Designing a minibinder for a family 10 glycosylhydrolase

Our target is a family 10 glycosylhydrolase from the FCB group: MNVFCEGHNYYDRGVVYWKHPEWATIVYTKDGFIPITQQKHKYSAMVNPALEQVREYELNIIQEVVKNFDVDGIVLDRVRYDGIYADFSDSSREKFEMWLGKKIKFPDDIFRIEGDSIIKGRYFKEWVKWRAFVIKDFFKRAREIVKR

Our starting minibinder is: GLWEITLKDDELEATFIVDDNGNIVLIILKFKGEPEQVFLVDPNVPYKDENGNIVKADSVILPAS

The predicted pose of the binder on its target:
């Protein structure tokens, strides 16, 4: 099961982008913050794993599978962010600031883009840790559903 | 170099091995009362599964009890 990825889910996730365009990952680029659906070199697009609505949608799919089928387990693919340039939405900024306990200079306190490189900001490591927490929490909740 | 993030609660200890650019390259999951699981994460190297489908190697298996 491709969890946070468009085009690899077992369910009708095309409806996800019709109903919820705001779930698409916002990518930090040289040209600003743009939805991942505008990146032509990706053969699939990822959603923002930090959004509770996204997480609940994916957890409900897992619950439906284990409830309706006598499975020995479930394979979860793409329980991750699309890379270091994801997700730079206002929602992700607000959630990170809440987790950190302070307002930041966004995006520079995380990193700046210079040419093909990044210049790490004062909260770069905290940003990476926060994203890891988002992923860890999803695995915990998914495991609880599968064990039931 | 590589650096490490360990996040733990009463149900799960998760360790993320991260490269210098913040890319996760390895995930170690230890659920309470279960064996440890280790996964390589390489977003740039597609793999073929047992059916010949091209996938990325970032899968986690959650077995039913």

Every structure and binding outcome here comes from computation, and none has been measured.

Design 1. Relative to the starting design, F39→M with I61→Y is predicted to bind better. On the binder's fourth strand, F39 has no steady contact, whereas flexible methionine reaches target R80 and F139. On the fifth, I61 only grazes target I74 and V75; tyrosine lies against both and G73, and hydrogen-bonds to the backbone of D72 and G73. Either edit could supply the gain, which comes even as binder S65 leaves target K147. We keep both, and this becomes the incumbent, our best so far.

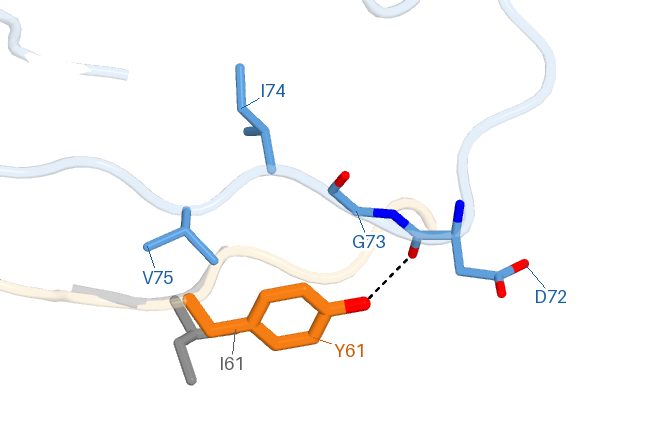
I61→Y beside target D72, G73, I74 and V75, with the old side chain gray, the new one orange and target residues blue. In every panel, a dashed line is a polar contact in that particular model; the discussion ignores those that don't recur across predictions.

Design 2. With V41→I and V60→I, predicted binding stays put. Binder loop residue 41 still rests on target R80. Residue 60, on the fifth strand, keeps its backbone hydrogen bond with target L76 and its contact with F139. Each side chain gains a carbon but no new partner, and the incumbent stays.

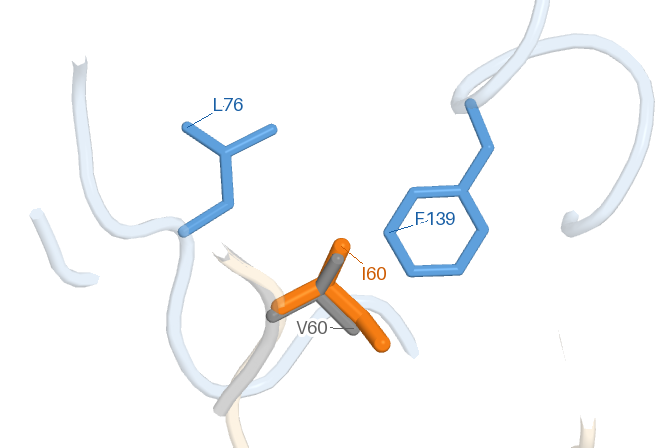
V60→I beside target L76 and F139.

Design 3. What N21→L and N23→D do to predicted binding is weaken it. Both sit in a binder loop. Leucine settles against target I118, which N21 only brushes, and aspartate keeps N23's contact with target I84, including the hydrogen bond to its backbone. These contacts don't explain the loss, and we drop the pair.

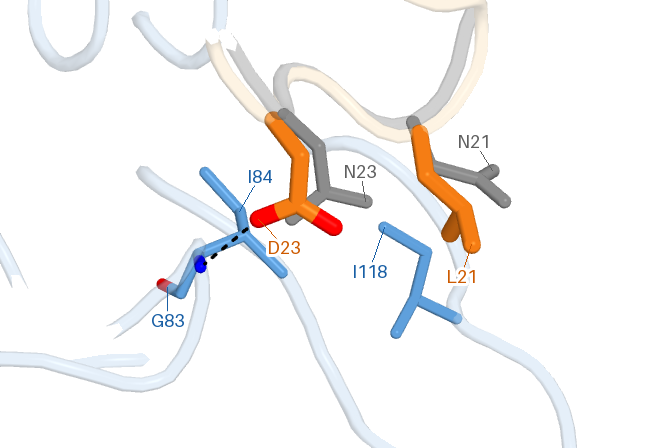
N21→L and N23→D near target G83, I84 and I118.

Design 4. Carrying V41→I alone, the binder is expected to attach about as firmly as the incumbent. Either side chain leans from this loop onto target R80. Valine presumably covers what is available of the arginine already, so we keep it.

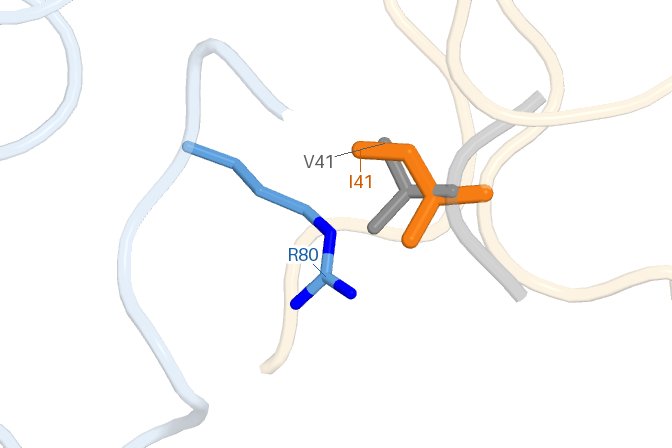
V41→I beside target R80.

Design 5. The predicted outcome of N21→L alone is no real change in binding. This time leucine, like asparagine, only skims target I84, I118 and F124. Adding hydrophobic surface to this loop seems to earn little without a snug fit, and the edit by itself doesn't reproduce the loss in design 3. N21 stays.

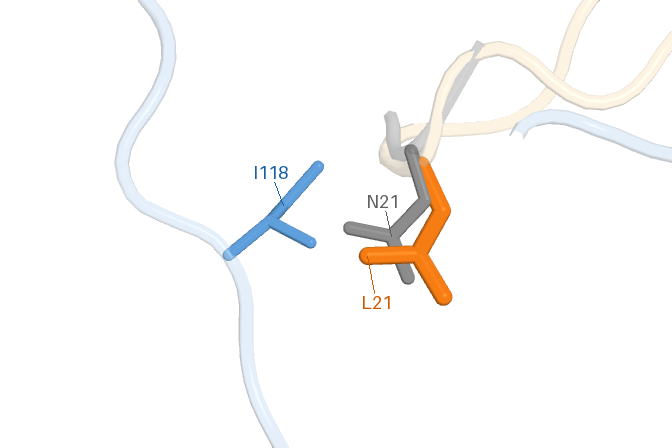
N21→L near target I118.

Design 6. Relative to the incumbent, V18→A with V60→W is predicted to bind about the same. On the binder's second strand, alanine loses valine's contact with target V128. Tryptophan keeps the contacts of position 60 and adds packing against target L76. Nearby, binder I27 gains target F139 while L12 loses it, and binder Y61 slips off target I74. Gains and losses may cancel, and we take neither edit.

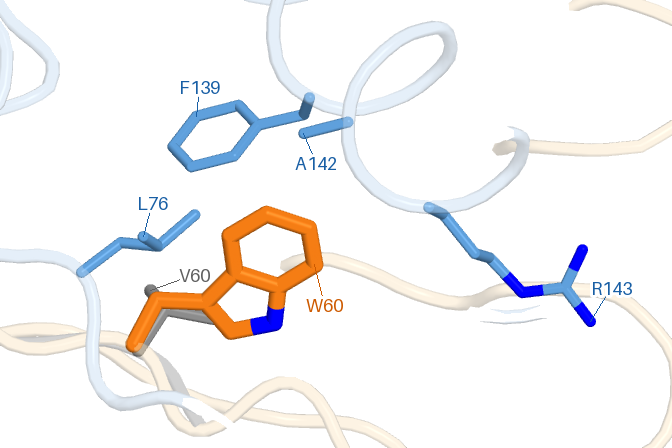
V60→W among target L76, F139, A142 and R143.

Design 7. With Y61→W, computed binding holds level. Tryptophan covers target G73, I74 and V75 and extends to D72, but tyrosine's hydrogen bonds to the target backbone disappear. A broader ring may make up for the missing hydroxyl. We stay with tyrosine.

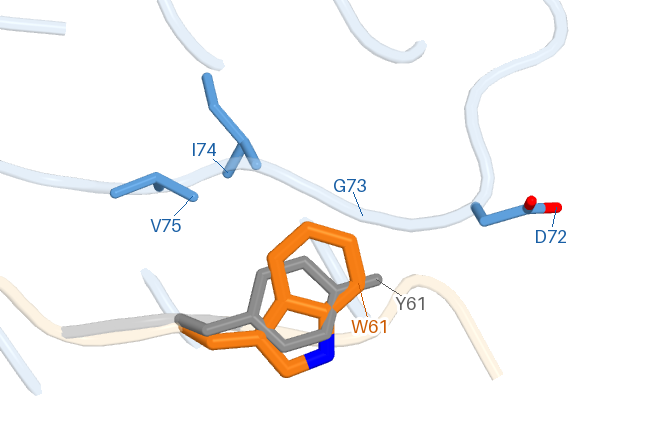
Y61→W against target D72, G73, I74 and V75.

Design 8. What L7→F does to predicted binding is leave it much as it is. From the binder's first strand, either residue meets K129, A132, F133 and K136 on the target's helical face. Meanwhile binder D9 loses its salt bridge to target K136, and binder L12 leaves target F139. The ring seems to fit at some cost to its neighbors, and leucine stays.

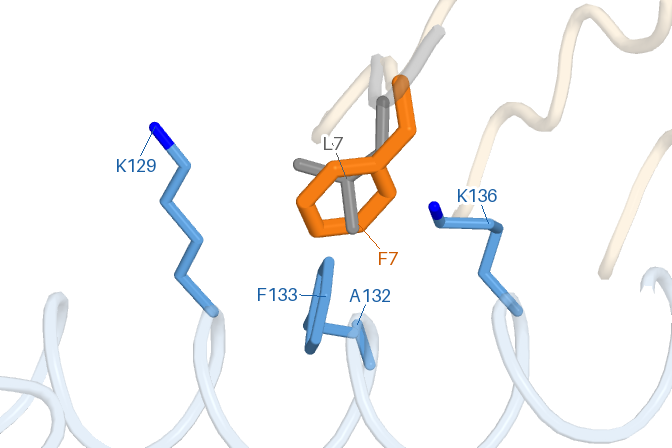
L7→F against target K129, A132, F133 and K136.

Design 9. Carrying V18→P, the binder should hold on with about equal firmness, according to the prediction. Proline gives up the contact with target V128, and it lacks the backbone NH that a strand normally uses for pairing. That even this is tolerated suggests binder position 18 contributes little. We keep valine.

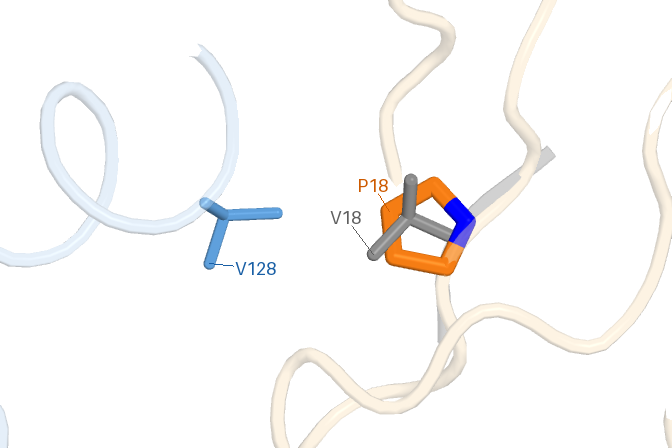
V18→P near target V128.

Design 10. The predicted outcome of L12→D with S65→D is a loss of binding. On the binder's second strand, L12 nestles against target F139, K136 and K140, where lysine's long carbon stems can offer hydrophobic surface. Aspartate hardly reaches the lysines, despite its opposite charge, and leaves F139. At the binder's tail, D65 gains a salt bridge to target K147, while binder D58 loses its backbone hydrogen bond with target R78. Losing leucine's packing is a plausible cause, though the edits aren't separated. We discard both.

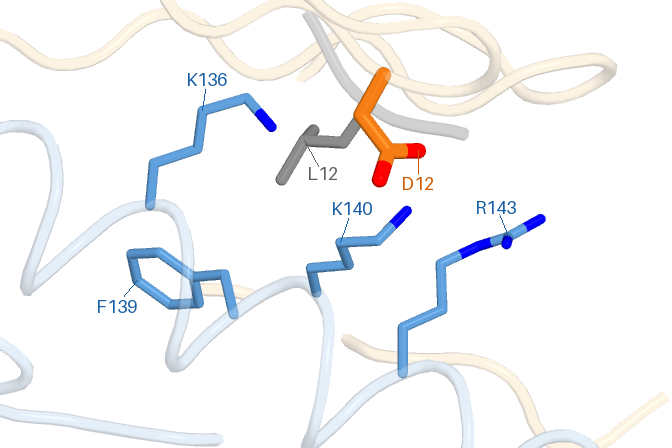
L12→D near target K136, F139, K140 and R143.

Design 11. Relative to the incumbent, L7→F with L29→A is predicted to bind worse. Binder F7 makes the same contacts as in design 8, with the same losses nearby. Since that edit alone was neutral, suspicion falls on L29→A, at least in this combination. L29 reaches from the binder's third strand to target F139, and alanine is too short to do so, probably leaving a gap beside the ring. The incumbent stands.

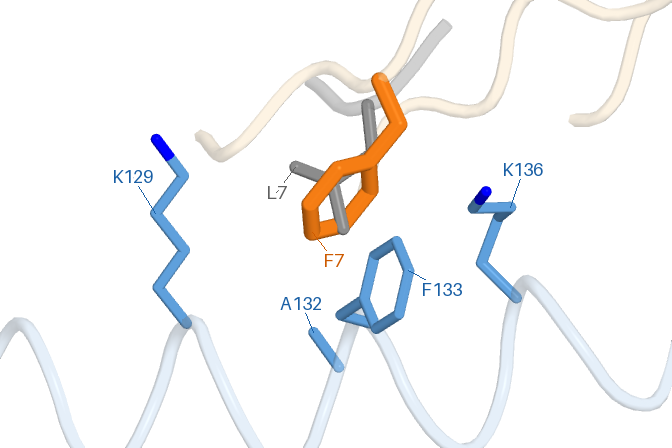
L7→F beside target K129, A132, F133 and K136.

Design 12. With V18→T, predicted binding is essentially unmoved. Threonine has valine's branched shape but swaps a methyl for a hydroxyl, and it only grazes target V128. Elsewhere, binder N21 picks up target I118 and binder M39 picks up target R78, to no evident benefit. Position 18 again looks permissive, and valine stays.

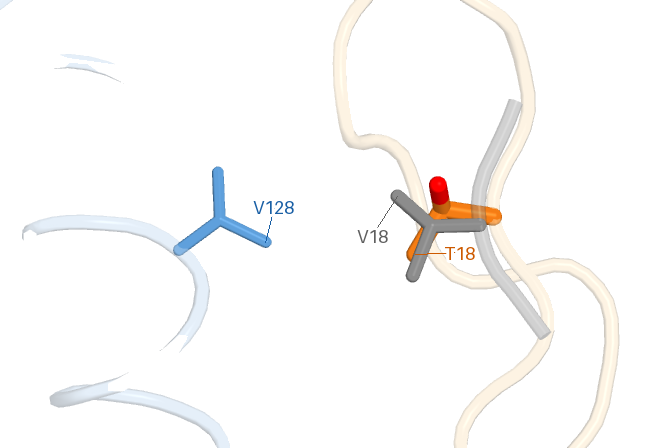
V18→T near target V128.

Design 13. What I24→T does to predicted binding is strengthen it. Neither residue at this binder loop position has a steady contact with the target. Binder N21 gains target I118 and binder M39 gains target R78, but design 12 has those too, so the contacts don't explain the improvement. A more polar residue may suit the loop's own shape, though that is a guess. This is our new incumbent.

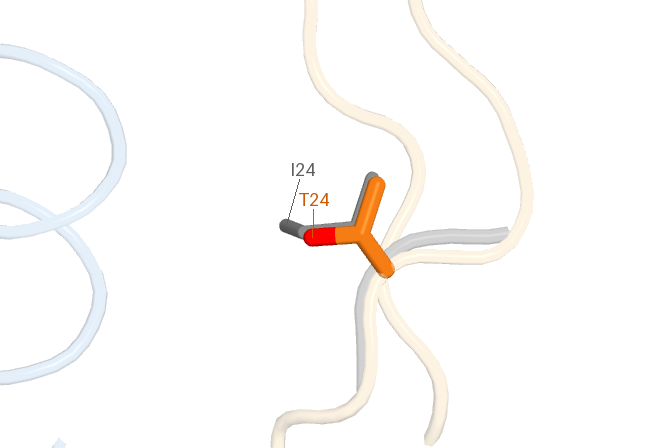
I24→T, with no target residue close enough to draw.

Design 14. Carrying N23→D, the binder is expected to attach as firmly as the incumbent, more or less. Aspartate is close to asparagine in shape, and it keeps both the packing on target I84 and the hydrogen bond to its backbone. Each edit from design 3 now looks neutral alone, though on different incumbents, so that loss may need the combination. We keep N23.

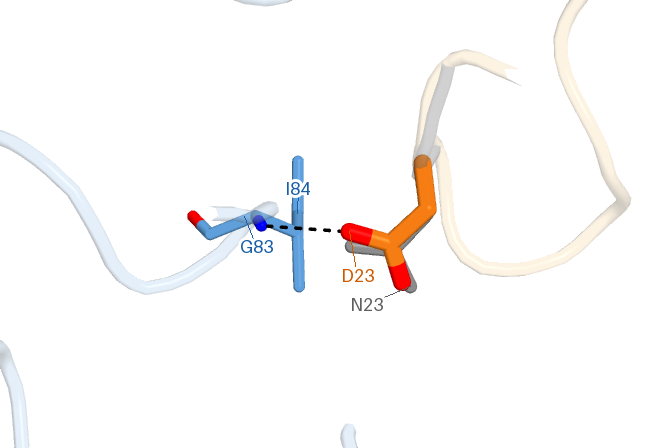
N23→D beside target G83 and I84.

Design 15. The computed outcome of V60→I with S65→N is no appreciable change in binding. Binder I60 keeps valine's contacts with target L76 and F139. At the tail, where serine only brushes target R143, N65 makes a hydrogen bond to target K147 involving the backbone. Binder P63 lets go of target R143 while binder K32 picks it up. This looks like an exchange of contacts, and we adopt neither edit.

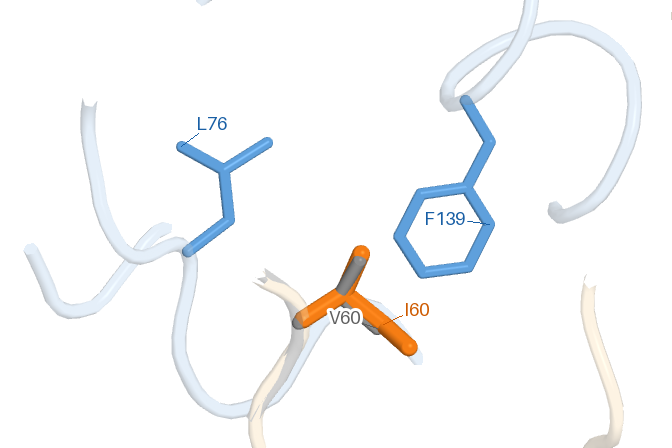
V60→I next to target L76 and F139.

Design 16. Relative to the incumbent, P46→E with V60→I is predicted to bind better. Binder loop position 46 has no steady target contact before or after, and I60 has the same partners as valine, target L76 and F139. The contacts offer no explanation. V60→I brought no gain in earlier pairings, which hints at glutamate, perhaps through a freer loop or attraction to the target's many basic residues. But P46→E is not tested alone, so the credit stays with the pair, and both go into the new incumbent.

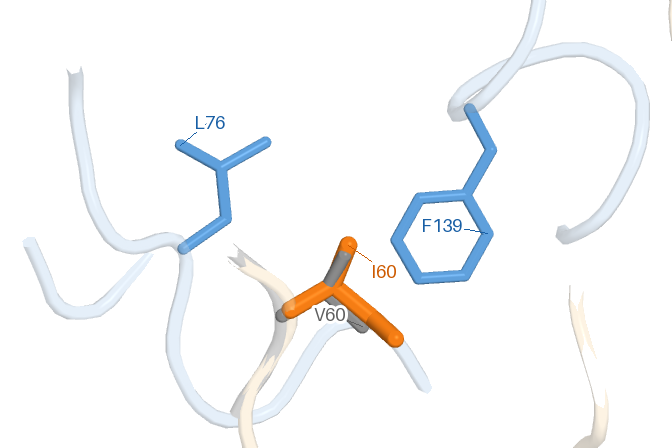
V60→I with target L76 and F139.

Design 17. With E34→Q, predicted binding stays about where it is. Removing the charge from this binder loop residue breaks its salt bridge with target R143, which glutamine scarcely touches. A new bridge appears between binder E11 and target K147. It may compensate, or the original may be worth little. Glutamate stays.

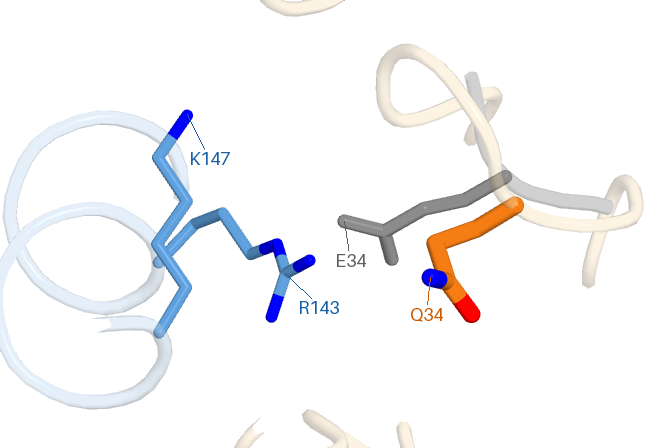
E34→Q near target R143 and K147.

Design 18. What V41→L and S59→T do to expected binding is leave it roughly unchanged. Binder L41 still rests on target R80. On the fifth strand, threonine's extra methyl widens serine's contact with target D77 to include V75 and L76. However, binder M39 trades target R78, V79 and R80 for F139, which may offset that. We carry neither edit forward.

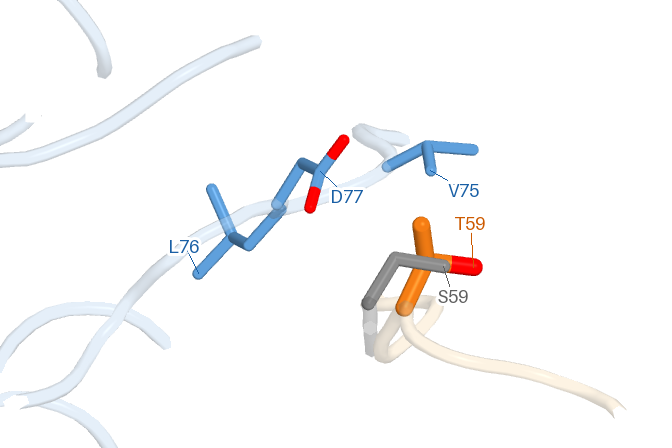
S59→T beside target V75, L76 and D77.

Design 19. Carrying L12→I and Y61→W, the binder is predicted to attach with much the same firmness. Isoleucine preserves leucine's packing against target K136, F139 and K140, which the aspartate of design 10 did not, suggesting that hydrophobic bulk is what matters there. Tryptophan again exchanges hydrogen bonds to the target backbone for contact with target D72. The incumbent stays.

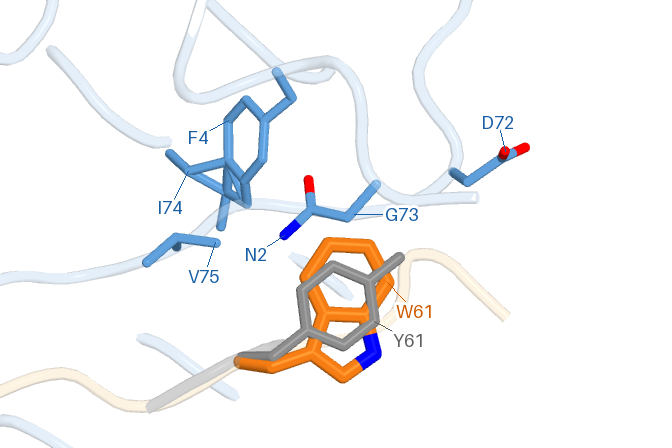
Y61→W among target N2, F4, D72, G73, I74 and V75.

Our best overall is design 16, which carries I24→T, F39→M, P46→E, V60→I and I61→Y. It has a confidently modelled interface and is predicted to bind far better than the start: GLWEITLKDDELEATFIVDDNGNTVLIILKFKGEPEQVMLVDPNVEYKDENGNIVKADSIYLPAS

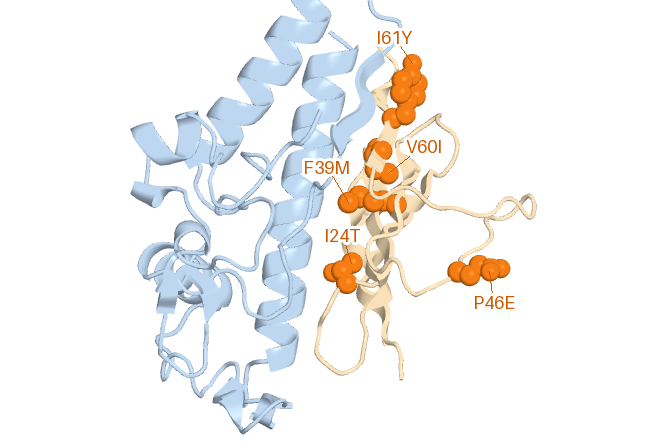
The final complex, with the target pale blue, the binder pale orange and the side chains that differ from the start as orange spheres.

So what does this target want? The predictions favor a binder strand that pairs with the target's own, through backbone hydrogen bonds from binder 58, 60, 62 and 64 to target R78, L76, I74 and D72. Along it, they favor a hydrophobic side chain at 60 and accept either tyrosine or tryptophan at 61, lying over target G73 to V75. Flexible methionine at binder 39 reaches target R78 to R80, though its benefit is seen only together with Y61.

On the target's helical face, the predictions favor hydrophobic cover. Binder L12, L29, F31 and I60 surround target F139, while binder W3, I5, L7, F16 and L62 cover the surface from target K125 to V146. Of these, W3, I5, F16, F31 and L62 are never varied, so their importance is inferred from contacts alone. Binder D9, D20, E34 and D58 form salt bridges with the target's basic residues, although the one from E34 appears dispensable.

The predictions argue against thinning the packing around target F139: designs with aspartate at binder 12 or alanine at 29 both fare worse, each alongside another edit. They also disfavor combining L21 with D23. Binder position 18 is tolerant, and extra bulk at 7 or 41 brings no computed gain. Finally, the favored design has polar residues at binder loop positions 24 and 46, so positions with no steady target contact deserve attention too.